# Mutations in an antibody Fv directed at a cystatin-A1-like protein

This site on a cystatin-A1-like protein from Hyloidea frogs poses two chemical problems at once. A helix presents long, charged side chains that need partners if they are to give up water, while the neighbouring strands mix hydrophobic and polar side chains with exposed backbone.

Target sequence: MCDVCTLGLACRAALTMESKVLLGGMGAEKPAIPEIQAVCDSVKTEFLKRCGVNAAKFEAVKYRQQVVAGMNYLVKVWLGGDEYCHVLIHEPLPCTGEKPSLGRYQLGKTEQDAMDCI

Starting Fv: VH: EVQLVQSGAEVKKPGESLKISCKGSGYSFNSQLIGWVRQMPGKGLEWMGDINLRVGDITYSEKFKVQVTISADKSISTAYLQWSSLKASDTAMYYCAREQQERKDSNSGGLEYWGQGTLVTVSS VL: DIVMTQTPLSLSVTPGQPASISCRSSQSLINGFGEHELHWYLQKPGQSPQLLIYKASNRASGVPDRFSGSGSGTDFTLKISRVEAEDVGVYYCSQYLELSLTFGQGTKVEIK

Modelled complex:
């Protein structure tokens, strides 16, 4: 039902109280580009450490983006074989000098699984 | 249903080696990350480091990285904390703990599951 | 390392009265999604620590609603609306930003 994650009305209210206000919705899926791979690489160590995925690969395949104070990326990452994951990453505005943040993620995805709200 | 069961209390002399264990059970889709926390008598909690049981990656606190060795045996879901030469100042309670993780979603960030603790006493 | 400073270090409370514990971090604990990587634990006498509050304001499973967490950035507060005898112990805040975890010094809560 939700291909573009704007969060449900109840969820949106909760996030507004505790999170940054989101400036837009998630866009359409796009093929990954080297800039997206670089963003994924910046959170790779933390991601692999926390989730314990035995990854032969870590290649961005597709992504969706959402304009915030910076950018949110929802990225389909190929882990090798038939194994994929969806990873939410926040890239701050360049002027802040801050590093990207790892958000929520979903393991056990296939190439065909849609990148829905996470 | 998630449980962390630690090895029993130890009484040792300075200079002796020691390896204590933390066995996890009840995992499904959960993080494999097991952390170690020291509590000296009458003192607060200190994070020592952690290990991912699935892939063996280790992170040490700077304070502890030369004092102990963290390891694991993935085949029995067990993490270890080891000293090559104990000192009296190693007398403490040692806990293992792991983060909350409900399914394939990201971590909540809190250490929800704790072992019962292993008391290590080092005295002449 | 991120230093976590708790105040007070000791607190004596009359049963049924409120209690408040402060935790300050040496740098902001807010991540890029607006979440606060700040957690609270209680260690009752003779027991392992138990998680009370995660990500500043979320109660862990089984934690009574008299416990609440608030704050943002570098300043955080744990409140107990009515202290009960079973709430005695040492309370710790912690941060787990990225790959680093540190605890505050602890706040001992006693019944007077």
């Amino acid at each position: 039902m939700c291909d573009v994650c704007t969060l449900g009305l109840a969820c949106r209210a909760a996030l507004t109280m505790e999170s940054k206000v989101l400036l837009g919705g998630m866009g359409a899926e796009k093929p990954a580009i080297p800039e997206i791979q670089a963003v994924c690489d910046s959170v790779k160590t933390e991601f692999l450490k926390r989730c314990g995925v035995n990854a032969a690969k870590f290649e961005a395949v597709k992504y969706r983006q959402q304009v915030v104070a910076g950018m949110n990326y929802l990225v389909k990452v190929w882990l090798g074989g038939d194994e994929y994951c969806h990873v939410l990453i926040h890239e701050p505005l360049p002027c802040t000098g801050e590093k990207p943040s790892l958000g929520r993620y979903q393991l056990g995805k296939t190439e065909q699984d849609a990148m829905d709200c996470i | 249903e998630v449980q962390l069961v630690q090895s029993g209390a130890e009484v040792k002399k300075p200079g002796e080696s020691l390896k204590i264990s933390c066995k996890g059970s009840g995992y499904s889709f959960n993080s494999q990350l097991i952390g170690w926390v020291r509590q000296m008598p009458g003192k607060g909690l200190e994070w020592m480091g952690d290990i991912n049981l699935r892939v063996g990656d280790i992170t040490y606190s700077e304070k502890f990285k030369v004092q102990v060795t963290i390891s694991a045996d993935k085949s029995i879901s067990t993490a270890y904390l080891q000293w090559s030469s104990l000192k009296a100042s190693d007398t403490a309670m040692y806990y293992c703990a792991r983060e909350q993780q409900e399914r394939k979603d990201s971590n909540s960030g809190g250490l929800e599951y704790w072992g019962q603790g292993t008391l290590v006493t080092v005295s002449s | 390392d991120i230093v976590m400073t708790q105040t007070p270090l000791s607190l004596s409370v009359t049963p049924g009265q409120p209690a408040s514990i402060s935790c300050r971090s040496s740098q902001s604990l807010i991540n890029g999604f607006g979440e606060h990587e700040l957690h609270w634990y209680l260690q009752k006498p003779g027991q392992s620590p138990q998680l009370l509050i995660y990500k500043a304001s979320n109660r862990a499973s089984g934690v009574p609603d008299r416990f609440s967490g608030s704050g943002s950035g570098t300043d955080f507060t744990l409140k107990i609306s009515r202290v009960e005898a079973e709430d005695v112990g040492v309370y710790y805040c912690s941060q787990y930003l990225e790959l680093s975890l540190t605890f505050g010094q602890g706040t001992k809560v006693e019944i007077k």

All structures and effects on binding described here are inferred by computation, and none has been measured. Numbering is sequential along each chain; binder residues are marked VH or VL, and all others belong to the target.

In the starting model, VH D50 and VH E99 form salt bridges with helix residues K49 and R50, respectively, and VL F33 lies against the strands. Each variant is built on and compared with the baseline, the best design so far.

## VH D50→W + N52→L + K104→F + S106→G

These four mutations together are predicted to be harmful. They remove the VH D50 salt bridge to K49, the VH N52 hydrogen bond to its backbone, and the VH S106 side chain that rests on Y105; VH K104 only grazes the target. The variant has no reliable pose, and the loss cannot be assigned to one mutation.

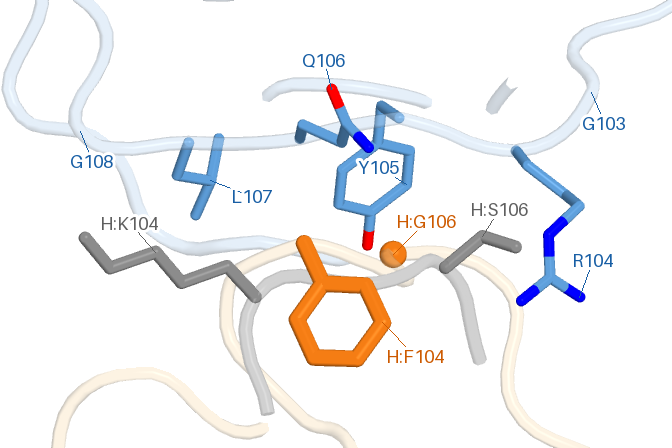
VH K104→F and VH S106→G are overlaid on the baseline pose near target G103 to G108, with old side chains gray, new ones orange and target residues blue. Only one of the repeated predictions is pictured each time, with dashes for its possible hydrogen bonds; the description keeps to bonds found in a majority of the models.

## VL F33→Y

Tyrosine at VL 33 underperforms in silico. The phenylalanine contacts L88, I89, H90, S101, L102 and G103, whereas the variant cannot be placed with confidence. The added hydroxyl may lack room or a hydrogen-bond partner.

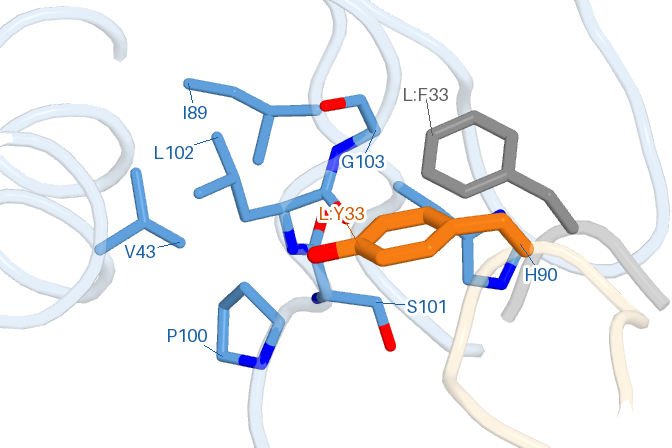
VL F33→Y is overlaid on the baseline pose beside target I89, H90 and S101 to G103.

## VH N52→R

Arginine at VH 52 is predicted to be harmful. The asparagine's hydrogen bond to the K49 backbone gives way to an uncertain pose. A long cation probably substitutes poorly for a short amide so close to K49 and R50.

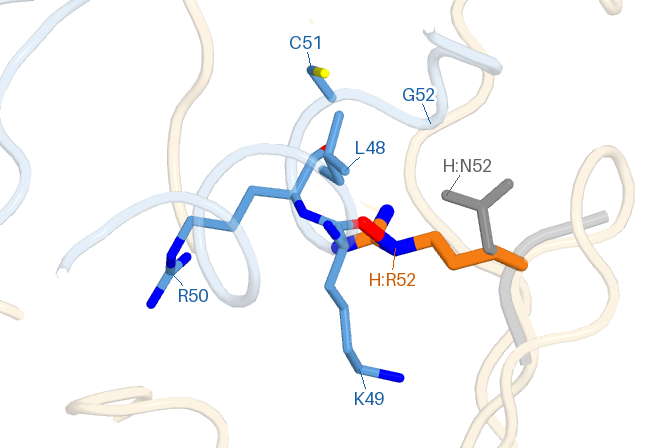
VH N52→R appears with target L48 to G52.

## VH S106→W

Tryptophan at VH 106 is predicted to be harmless but brings no clear gain, so it is not kept. Where serine touches Y105, the indole spreads over L88, R104, Y105, Q106 and I118. The pose shifts, adding hydrogen bonds to Y105 and Q106 but breaking the VH D105 salt bridge to R104 and the VH R54 hydrogen bond to G52. Gains and losses appear to cancel.

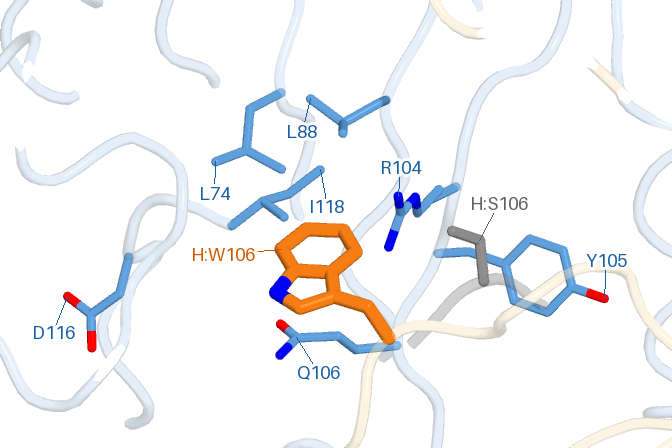
VH S106→W is shown near target L88, R104 to Q106 and I118, with the old binder laid onto the new pose.

## VL E37→R

Arginine at VL 37 outperforms the baseline by a wide margin in silico and is carried forward. Neither side chain has a steady target contact, so direct interactions do not explain the result. Elsewhere, VH V55 gains packing against V53 and VH N107 a hydrogen bond to Y105, although VH R103 approaches the like-charged R104. The charge reversal may act by changing how the binder's loops settle.

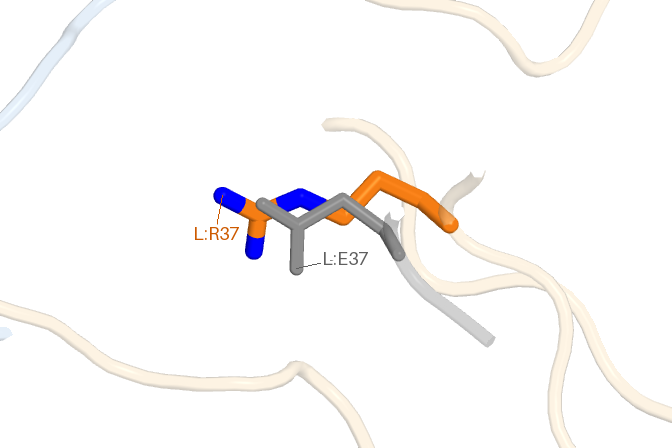
VL E37→R is shown with no target residue close enough to draw.

## VL F33→E

Glutamate at VL 33 is predicted to be very harmful. The ring that covers the strands is lost, and no dependable pose emerges. A carboxylate would likely be costly to desolvate against this partly hydrophobic patch.

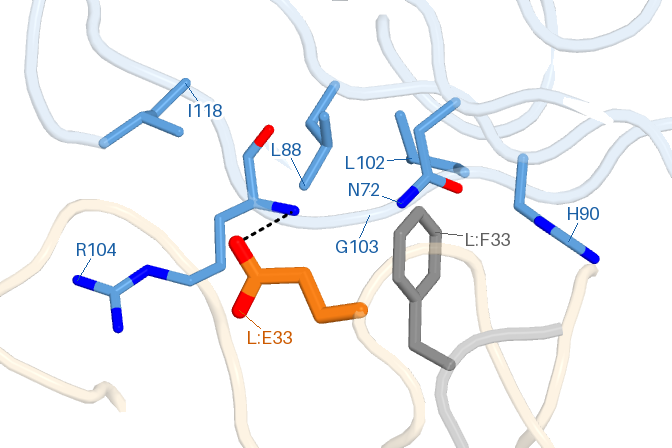
VL F33→E appears with target L88, H90 and L102 to R104.

## VL G32→L

Leucine at VL 32 underperforms severely in silico. The glycine backbone hydrogen-bonds to S101, while the variant's placement is unresolved. This close approach, or the loop shape behind it, may depend on having no side chain.

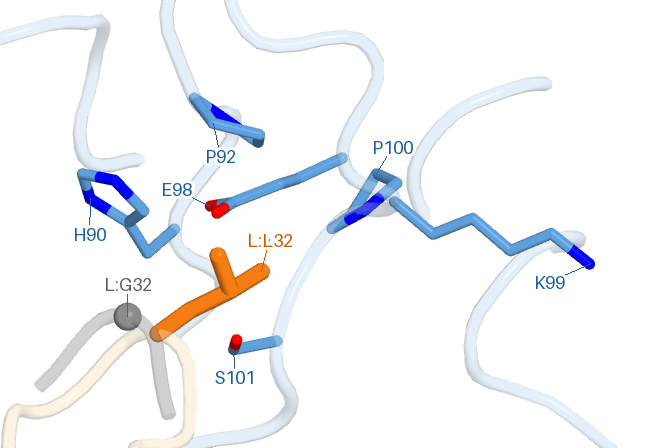
VL G32→L is overlaid on the baseline pose near target H90, P92 and E98 to S101.

## VH L33→E

Glutamate at VH 33 is predicted to be harmful. It retains the leucine's contact with K49 and adds a salt bridge, but hydrogen bonds disappear between VH T59 and K49 and from VH D105 and VH N107 to Y105. Because K49 already pairs with VH D50, a second acid may disturb more than it contributes.

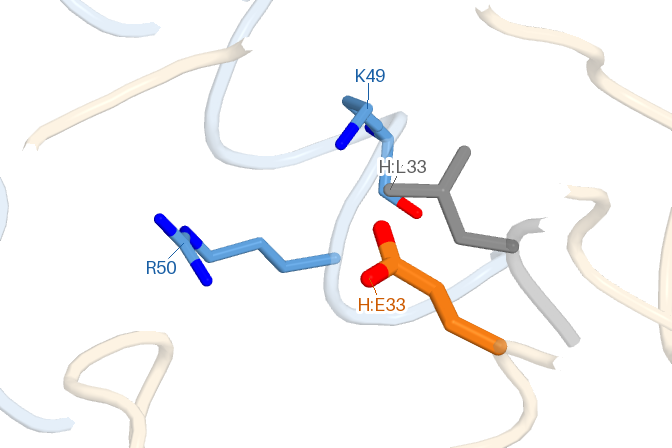
VH L33→E is shown beside target K49 and R50.

## VL F33→N

With asparagine at VL 33, the design greatly underperforms in silico. The broad aromatic contact is again removed, leaving no trustworthy pose. Since asparagine is neutral, the result suggests that losing the ring is costly even without adding a charge.

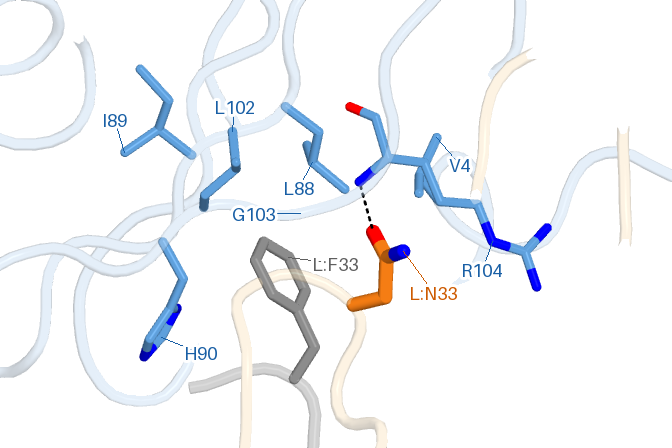
VL F33→N appears with target L88 to H90 and L102 to R104.

## VH T59→E

Glutamate at VH 59 is predicted to be harmful. Threonine hydrogen-bonds to K49, whereas the longer glutamate hardly reaches it despite their opposite charges. Geometry seems to matter more here than extra negative charge.

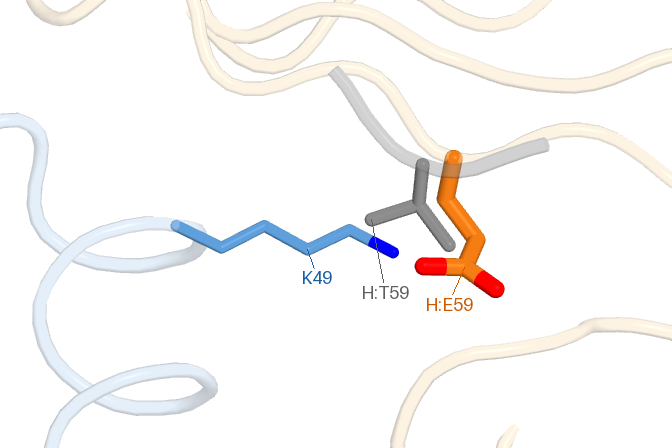
VH T59→E is shown with target K49.

## VH S31→N + R54→N + D57→I + D105→H

This combination is predicted to be helpful, and all four mutations enter the baseline. VH N31 preserves a hydrogen bond to the R50 backbone and adds packing against R50 and C51. VH N54 keeps the bond to the G52 backbone and forms another, through its own backbone, to target N54.

VH I57 rests on L48 and K49, which the aspartate only brushes, plausibly because isoleucine suits their aliphatic carbons. VH H105 retains backbone pairing with Y105 while its packing moves from R104 to Y105 and Q106. No variant separates these contributions.

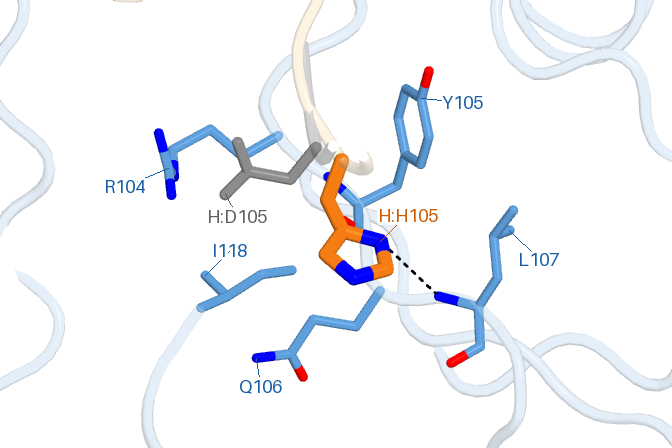
VH D105→H appears with target R104 to L107 and I118.

## VH N31→V + VH K104→M + VL E35→P + VL Y96→W

Together, these mutations are predicted to be strongly harmful. VH V31 and VL W96 lose their predecessors' hydrogen bonds and packing at R50, and the bond from VL Y96 to K49 also goes. VL P35 gives up a contact with S19. In the shifted pose, VH M104 reaches Q106 and VH S106 gains strand contacts, apparently too little to offset the losses.

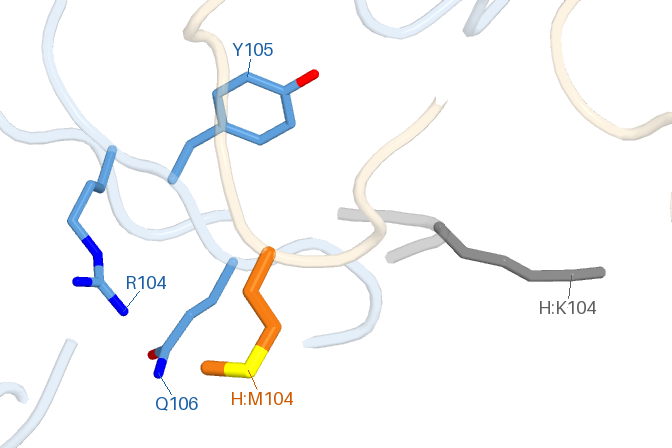
VH K104→M is shown near target R104 to Q106, with the old binder laid onto the new pose.

## VH L33→Y + VH V55→H + VH H105→M + VL E35→Q

This set underperforms by a large margin in silico. In the baseline, VH L33 contacts K49, VH V55 lies along G52 to N54, VH H105 meets Y105 and Q106, and VL E35 touches S19. Larger rings could crowd the helix and adjoining loop, but without a credible pose the cause remains open.

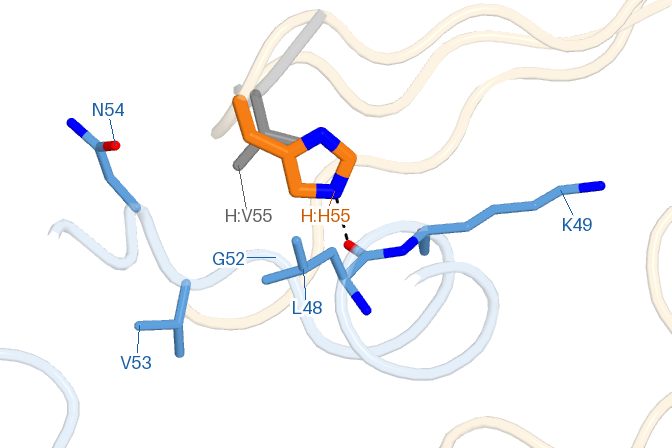
VH V55→H appears with target L48, K49 and G52 to N54.

## VH G109→L

Leucine at VH 109 outperforms the baseline in silico and is retained. Glycine only skims R50, and leucine has no persistent target contact. Nearby, VH K104 gains backbone pairing with Y105, and VH S106 both contacts L102 and hydrogen-bonds to its backbone. Packing of VH H105 against Y105 and of VH N107 against R50 is lost. The leucine may act indirectly by reshaping CDR-H3.

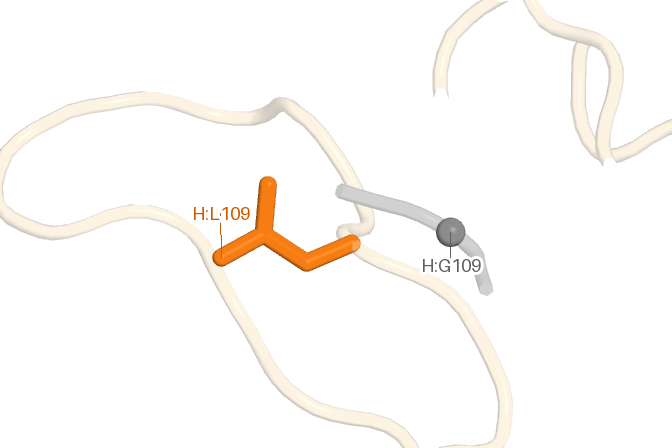
VH G109→L is shown with the old binder laid onto the new pose and no target residue near enough to draw.

## VH Q101→S + VL G32→S + VL F33→L + VL Y96→N

These four mutations are predicted to be highly harmful. VL L33 leaves the phenylalanine's patch for R104, and VL S32 loses the hydrogen bond to S101. VH S101 and VL N96 hydrogen-bond to R50 but lack the earlier packing against it. As the pose shifts, VH E102 gains a salt bridge to R50, while CDR-H3 loses bonds to L102 and Y105. Retreat from the strands is a plausible cause, though no single mutation is isolated.

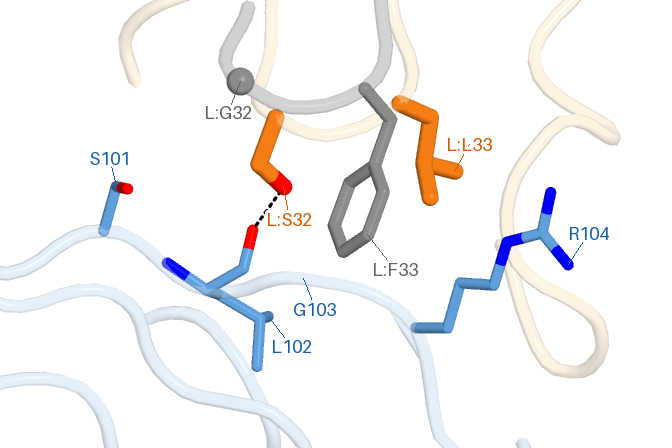
VL F33→L and VL G32→S are shown near target S101 to R104, with the old binder laid onto the new pose.

## VH S31→N + R54→N + D57→I + D105→H + G109→L, with VL E37→R

The best design carries these six mutations. It far outperforms the starting Fv in silico, and its interface is modelled with confidence.

Final Fv: VH: EVQLVQSGAEVKKPGESLKISCKGSGYSFNNQLIGWVRQMPGKGLEWMGDINLNVGIITYSEKFKVQVTISADKSISTAYLQWSSLKASDTAMYYCAREQQERKHSNSLGLEYWGQGTLVTVSS VL: DIVMTQTPLSLSVTPGQPASISCRSSQSLINGFGEHRLHWYLQKPGQSPQLLIYKASNRASGVPDRFSGSGSGTDFTLKISRVEAEDVGVYYCSQYLELSLTFGQGTKVEIK

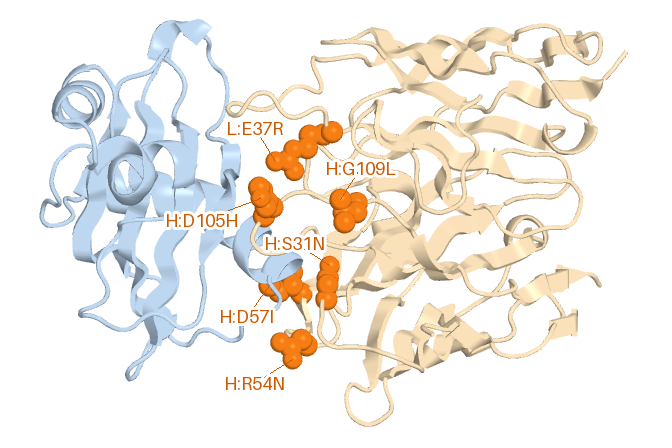
The whole final complex shows the target in pale blue, the binder in pale orange and the side chains that differ from the start as orange spheres.

At the helix, the predictions favor one acid for each basic residue: VH D50 for K49 and VH E99 for R50. Neutral hydrogen-bonding groups (VH N52, VH T59 and VH Q101) surround these pairs, with packing from VH L33, VH I57, VL Y96 and VL L99. Compact VH N54 and VH V55 follow the adjoining loop.

At the strands, the models prefer phenylalanine at VL 33, glycine at VL 32, and a CDR-H3 whose VH K104 and VH S106 hydrogen-bond to the target backbone. They also favor arginine at VL 37 and leucine at VH 109, although neither steadily touches the target.

The predictions argue against extra acids around K49, arginine at VH 52, bulk at VL 32 and polar groups at VL 33, even a single hydroxyl. New contacts are expected to offer little when they cost the established hold on either the helix or the strands.